The target is a RelE/ParE family toxin from a type II toxin-antitoxin system of Flavobacteriales. The site spans several strands and their neighbouring loops and helices, mixing hydrophobic and charged side chains.

Target sequence: MKKYKIVITYLAKVDVKKARDYYKNISANLAKQFLERIKEAKIFITENPNANDIIYQDIRMHLLKQFPYHLHYFLDEERNQIVVIAIEFAKRENLDFSERK

The starting design is a 68-residue minibinder: MMTEEEGSNYFLSRFAKLQAAAFPEMYEELGAVGYGRAFLYLLKSASRTGKDPDDITAEDFREYLKSQ

Predicted structure:
Amino acid sequence: MKKYKIVITYLAKVDVKKARDYYKNISANLAKQFLERIKEAKIFITENPNANDIIYQDIRMHLLKQFPYHLHYFLDEERNQIVVIAIEFAKRENLDFSERK
Amino acid sequence: MMTEEEGSNYFLSRFAKLQAAAFPEMYEELGAVGYGRAFLYLLKSASRTGKDPDDITAEDFREYLKSQ
């Protein structure tokens, strides 16, 4: 059974901080909830590294619970690492291609 | 329905936009798709060699471009 180490790039951490600050301006409770969903997502990805669909080459996308954000990461099987490279706001209004599932 | 190439460029452009602040001069020089492709390559290369992805530099971009 493989155990993966999760690595979050500095820029992905900046992405999280930007989103958190956005929600903090709405309410402190929303900002706290957002960070909790991020923590849960990291645990889920670490425990289920292959569960999310590939969207480009070997980049996988995880949809955050409650908040319209995607976490983008790749798996390095040789080093047993999960590398989170970005947290992106999901544009629901611009989902015409993805909604045609 | 987008072609696979169009979908790839769409992802690369969005990724590049999120990461533009890291190397803004490289982003301007390469354009969104070129920057996204180069940066993603460098991130994967850093992972494969056991290097910290946060240690990527503008020189790494220029070396990548010479190799293409």
């Amino acid at each position: 059974m493989k155990k993966y180490k999760i690595v979050i790039t500095y820029l992905a951490k900046v992405d999280v901080k930007k989103a958190r600050d956005y929600y903090k301006n709405i309410s402190a409770n929303l900002a706290k909830q957002f960070l909790e969903r991020i923590k849960e997502a990291k645990i889920f990805i670490t425990e289920n590294p292959n569960a999310n669909d590939i969207i480009y080459q070997d980049i996988r996308m995880h949809l955050l619970k409650q908040f319209p954000y995607h976490l983008h990461y790749f798996l390095d099987e040789e080093r047993n690492q999960i590398v989170v490279i970005a947290i992106e706001f999901a544009k629901r209004e611009n989902l015409d291609f993805s909604e045609r599932k | 329905m987008m072609t696979e190439e169009e979908g790839s460029n769409y992802f690369l452009s969005r990724f590049a936009k999120l990461q533009a602040a890291a190397f803004p001069e490289m982003y301007e020089e390469l354009g969104a798709v070129g920057y996204g492709r180069a940066f993603l390559y460098l991130l994967k290369s850093a992972s494969r060699t056991g290097k910290d992805p946060d240690d990527i530099t503008a020189e790494d971009f220029r070396e990548y471009l010479k190799s293409q």

Nothing here is measured: all structures and effects on binding are a model's predictions. Each round alters the current lead, and changes are carried forward only if the variant ranks higher.

The first round, T49Y, is predicted to be neutral. Threonine and tyrosine alike only graze the target's Arg79 from the binder's third helix, so the ring appears to add little. The starting design remains the lead.

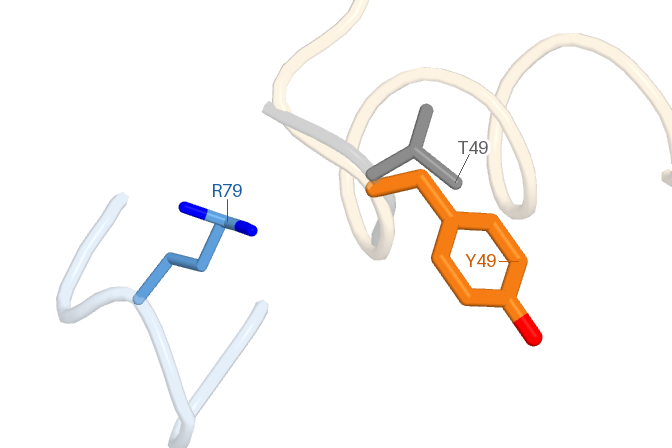
T49Y beside target Arg79, with the old side chain gray, the new one orange and target residues blue. Throughout, dashed lines are the polar contacts of just the one model drawn; the discussion ignores those that don't recur across predictions.

M1Q/T49N ranks higher and becomes the current lead. Binder position 1 has no lasting target contact before or after, and Asn49 still just brushes the target's Arg79. Elsewhere, binder Ser47 gains a hydrogen bond to target Gln81, while binder Ala22 loses contact with target Leu11. These shifts do not clearly explain the gain, and neither change can be credited alone.

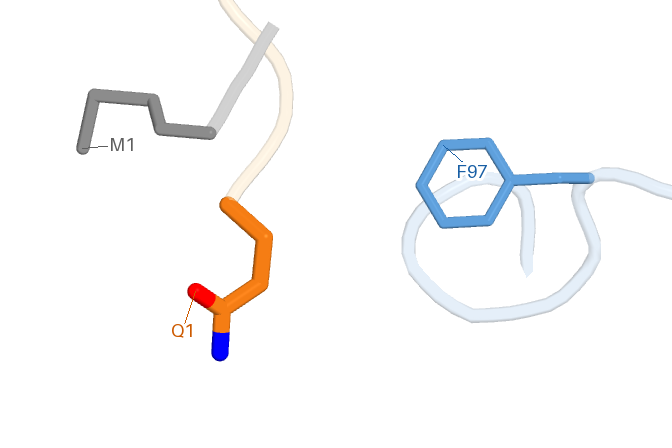
M1Q, shown with target Phe97.

Y10V/L43K ranks far lower and is dropped. In the lead, binder Tyr10 hardly reaches the target, whereas Leu43 rests against target Ile85. The variant cannot be placed reliably. A charge at that hydrophobic contact is a plausible cause, though Y10V may contribute.

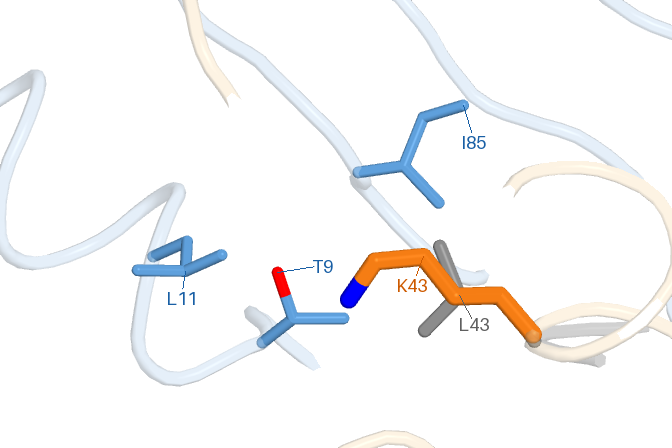
L43K among target Thr9, Leu11 and Ile85.

With F11Y, the modelled interaction gets stronger, and the change is kept. This ring in the binder's first helix still lies against target Ile55, Tyr56, Ile59 and His72, and now hydrogen-bonds to His72. Binder Arg14 also gains a hydrogen bond to target His70. The hydroxyl probably helps by adding a polar contact without sacrificing packing.

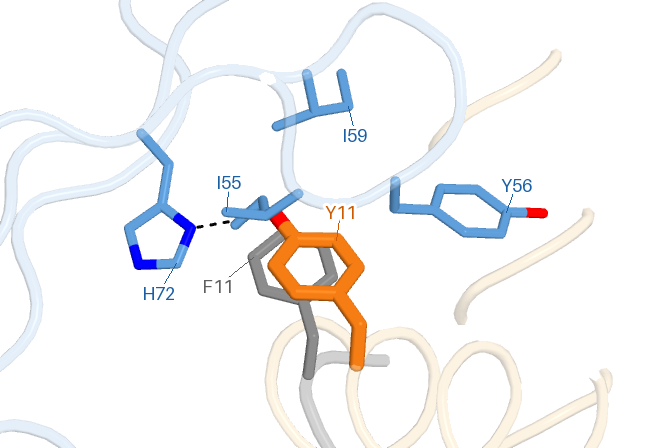
F11Y with target Ile55, Tyr56, Ile59 and His72.

R14K/R48W is expected to reduce affinity sharply and is discarded. In the lead, binder Arg14 bonds to target His70 and forms a salt bridge with Glu88, while binder Arg48 hydrogen-bonds through its backbone to target Arg79. No dependable pose emerges for the variant. Lysine keeps the charge but may be unable to span both partners, although the bulky tryptophan could equally be responsible.

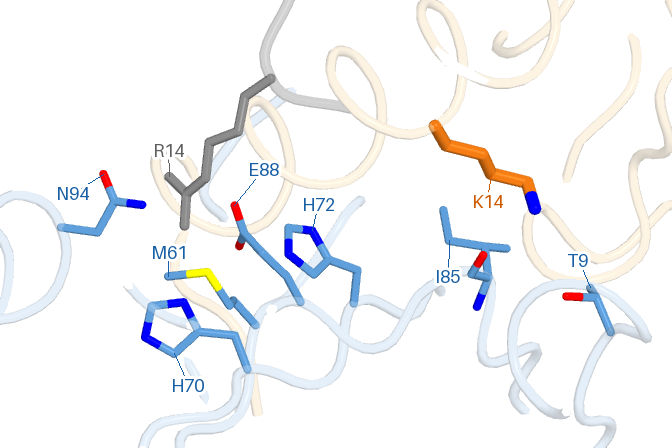
R14K, overlaid on the earlier pose, with target residues including His70, His72 and Glu88.

S8L/F15I ranks about level, so the lead stands. Binder Leu8 touches target Tyr56 as serine did, and position 15 trades target Ile85 for His72 and Ala86. Binder Lys44 gains a hydrogen bond to the backbone of target Gln57, but binder Arg14 and Gln19 lose theirs to target His70 and Ile85. Gains and losses may cancel.

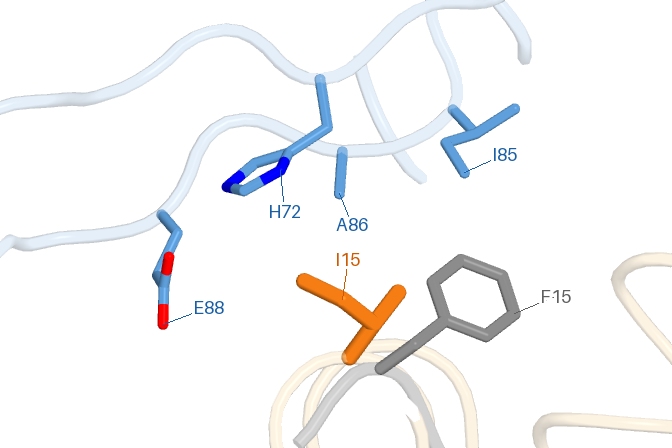
F15I with target His72, Ile85, Ala86 and Glu88.

Q19V is predicted to be strongly deleterious and is set aside. Gln19, in the binder's first helix, lies against target Leu11 and hydrogen-bonds to the backbone of Ile85. Valine's short, nonpolar side chain cannot make that bond, which may be why the variant's placement is uncertain.

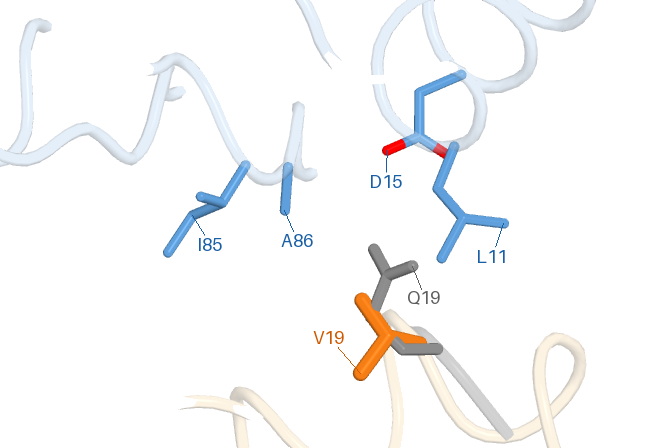
Q19V with target Leu11, Asp15, Ile85 and Ala86.

L18Q ranks lower and is not kept. Like leucine, binder Gln18 contacts target Glu88, and it adds hydrogen bonds to target Asp15 and the Ile87 backbone. However, binder Arg14 and Gln19 lose their bonds to target His70 and Ile85, and binder Leu40 leaves target Ile59. The new polar contacts seem to cost more than they return.

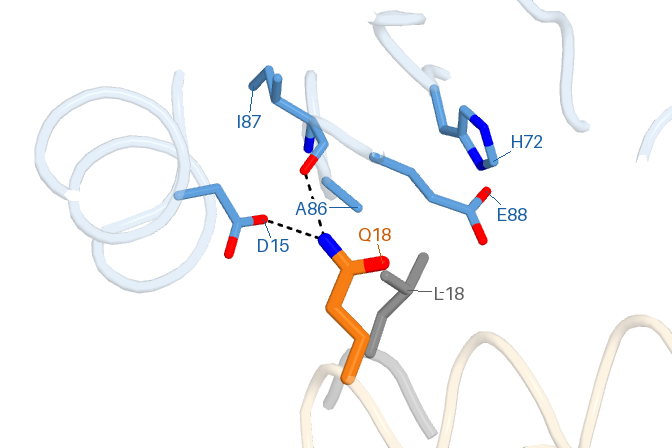
L18Q near target Asp15, Ile87 and Glu88.

The L12F/D54T variant is expected to be a much weaker binder and is rejected. In the lead, binder Leu12 sits against target Tyr56, while Asp54, in a binder loop, touches target Thr9 and Tyr10 and bonds to the latter's backbone. The variant has no trustworthy pose, so crowding by phenylalanine and a disturbed loop contact both remain possible.

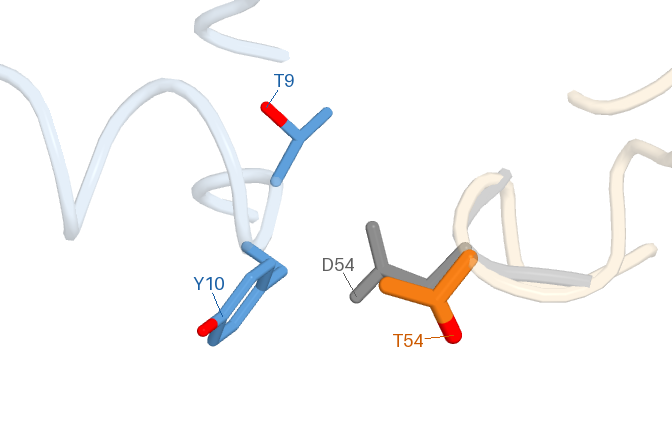
D54T, overlaid on the earlier pose, with target Thr9 and Tyr10.

Q19R is expected to enhance affinity and joins the current lead. Arginine preserves glutamine's contacts with target Leu11 and the Ile85 backbone, adding packing against Ala86 and a salt bridge with Asp15. Its reach and positive charge probably suit this acidic neighbour, outweighing the contact lost between binder Phe39 and target Leu11.

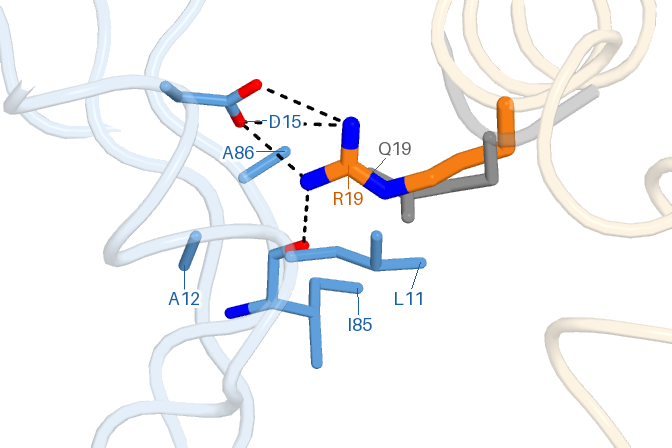
Q19R with target Leu11, Asp15, Ile85 and Ala86.

R19Y ranks far lower, so arginine stays. Tyrosine still touches target Leu11 and Ala86 and bonds to the Ile85 backbone, but a hydrogen bond replaces the salt bridge with Asp15. Losing the charge may matter, as may the rigid ring, though the contacts hardly explain so large a drop.

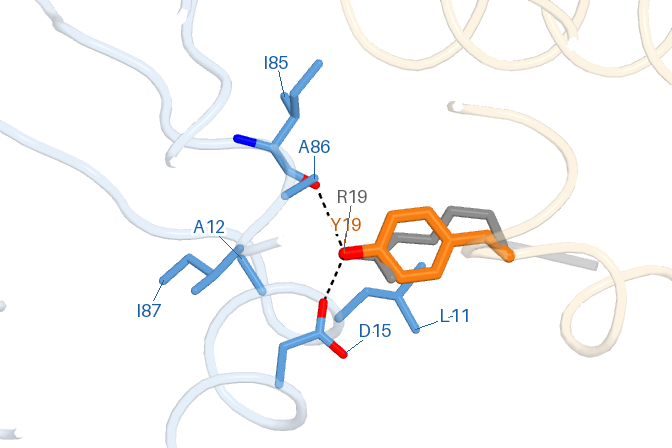
R19Y among target Leu11, Asp15, Ile85 and Ala86.

With G50W, the modelled interaction gets weaker, and the lead is unchanged. Tryptophan in this binder loop leans on target Arg79, which glycine scarcely reaches. That added contact does not explain the loss; perhaps the loop needs glycine's backbone freedom.

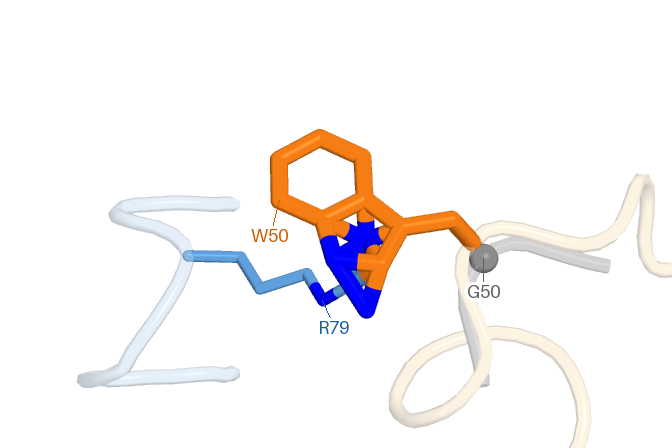
G50W beside target Arg79.

R37A/K44I is predicted to be highly deleterious and is dropped. Binder position 37 only skims target Tyr56 either way. Binder Ile44 keeps lysine's packing against target Phe74 and adds Ile59, but forfeits the hydrogen bond to Gln57 and the salt bridge with Asp58. Binder Pro53 also leaves target Thr9. The lost polar contacts are the likeliest cause, although the changes are not tested separately.

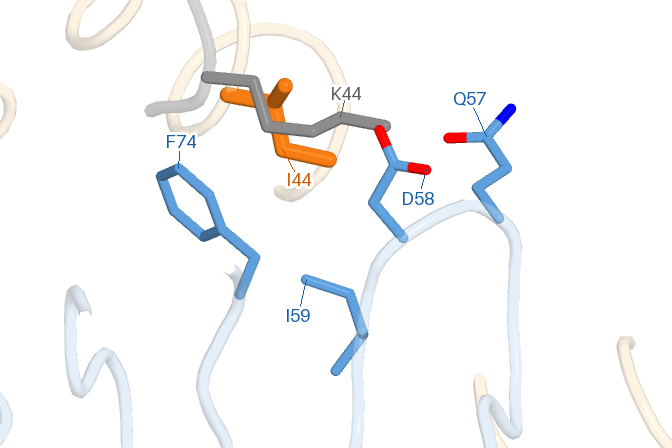
K44I with target Gln57, Asp58, Ile59 and Phe74.

Y10F is predicted to be neutral and is not adopted. Neither ring at this binder position holds a steady target contact, so the hydroxyl seems dispensable.

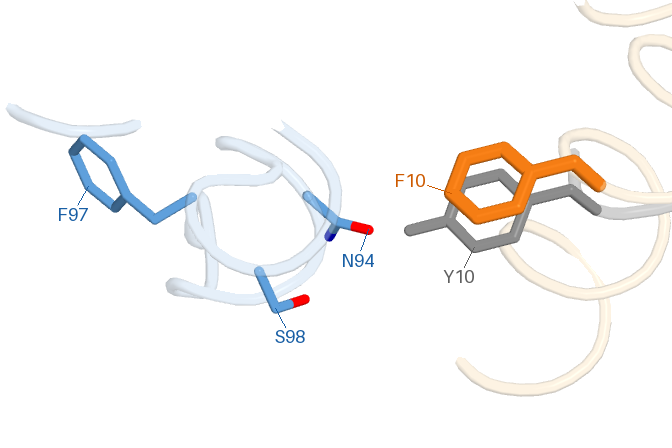
Y10F, shown with target Asn94, Phe97 and Ser98.

R19M is expected to reduce affinity greatly and is discarded. The variant cannot be positioned with confidence. Methionine is long and flexible but cannot reproduce arginine's polar bonds to target Asp15 and the Ile85 backbone, which suggests that length alone is insufficient.

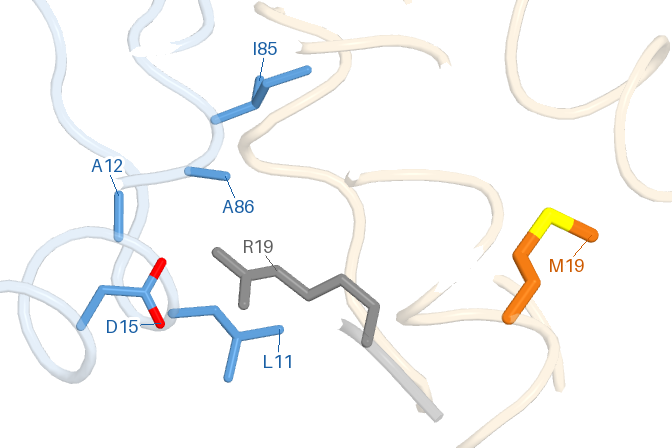
R19M, overlaid on the earlier pose, with target Leu11, Asp15, Ile85 and Ala86.

L43S ranks lower, so leucine is retained. Serine in the binder's third helix nearly loses contact with target Ile85, and binder Arg19 no longer rests against target Ala86. A small polar side chain probably leaves this hydrophobic patch poorly covered.

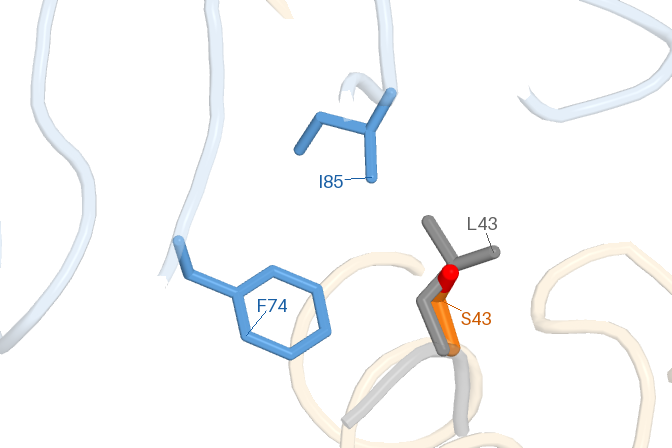
L43S with target Phe74 and Ile85.

The best design overall carries M1Q/F11Y/Q19R/T49N. It ranks far higher than the start, and its interface is predicted with confidence.

Final sequence: QMTEEEGSNYYLSRFAKLRAAAFPEMYEELGAVGYGRAFLYLLKSASRNGKDPDDITAEDFREYLKSQ

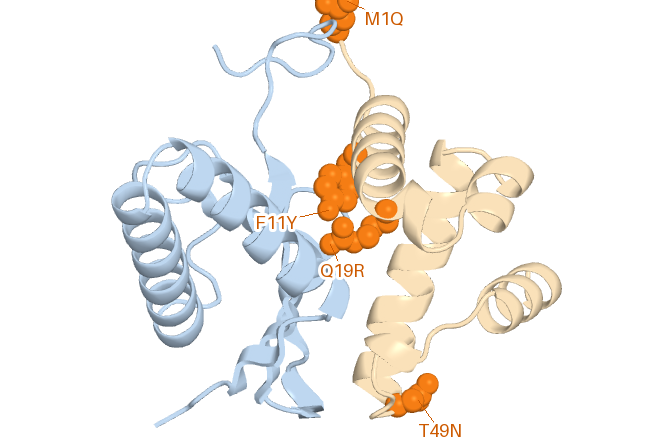
The final complex, with the target pale blue, the binder pale orange and side chains that differ from the start as orange spheres.

Against this target, the predictions favor hydrophobic packing flanked by matched charges, carried mainly by the binder's first and third helices. Binder position 11 does better with tyrosine, which covers target Ile55, Tyr56 and Ile59 while bonding to His72. Binder Leu12 and Leu40 add packing around target Tyr56, and binder Phe15 and Leu43 cover target Ile85. At binder position 19, arginine is the best residue tried, reaching both target Asp15 and the Ile85 backbone. Binder Arg14 and Lys44, facing target Glu88 and Asp58, also look worth keeping, though that evidence comes from paired changes.

The predictions disfavor nonpolar or aromatic side chains at binder position 19, polar replacements for Leu18 or Leu43, and tryptophan in place of Gly50. They tend to reward a new polar contact when the existing packing and hydrogen bonds largely survive it.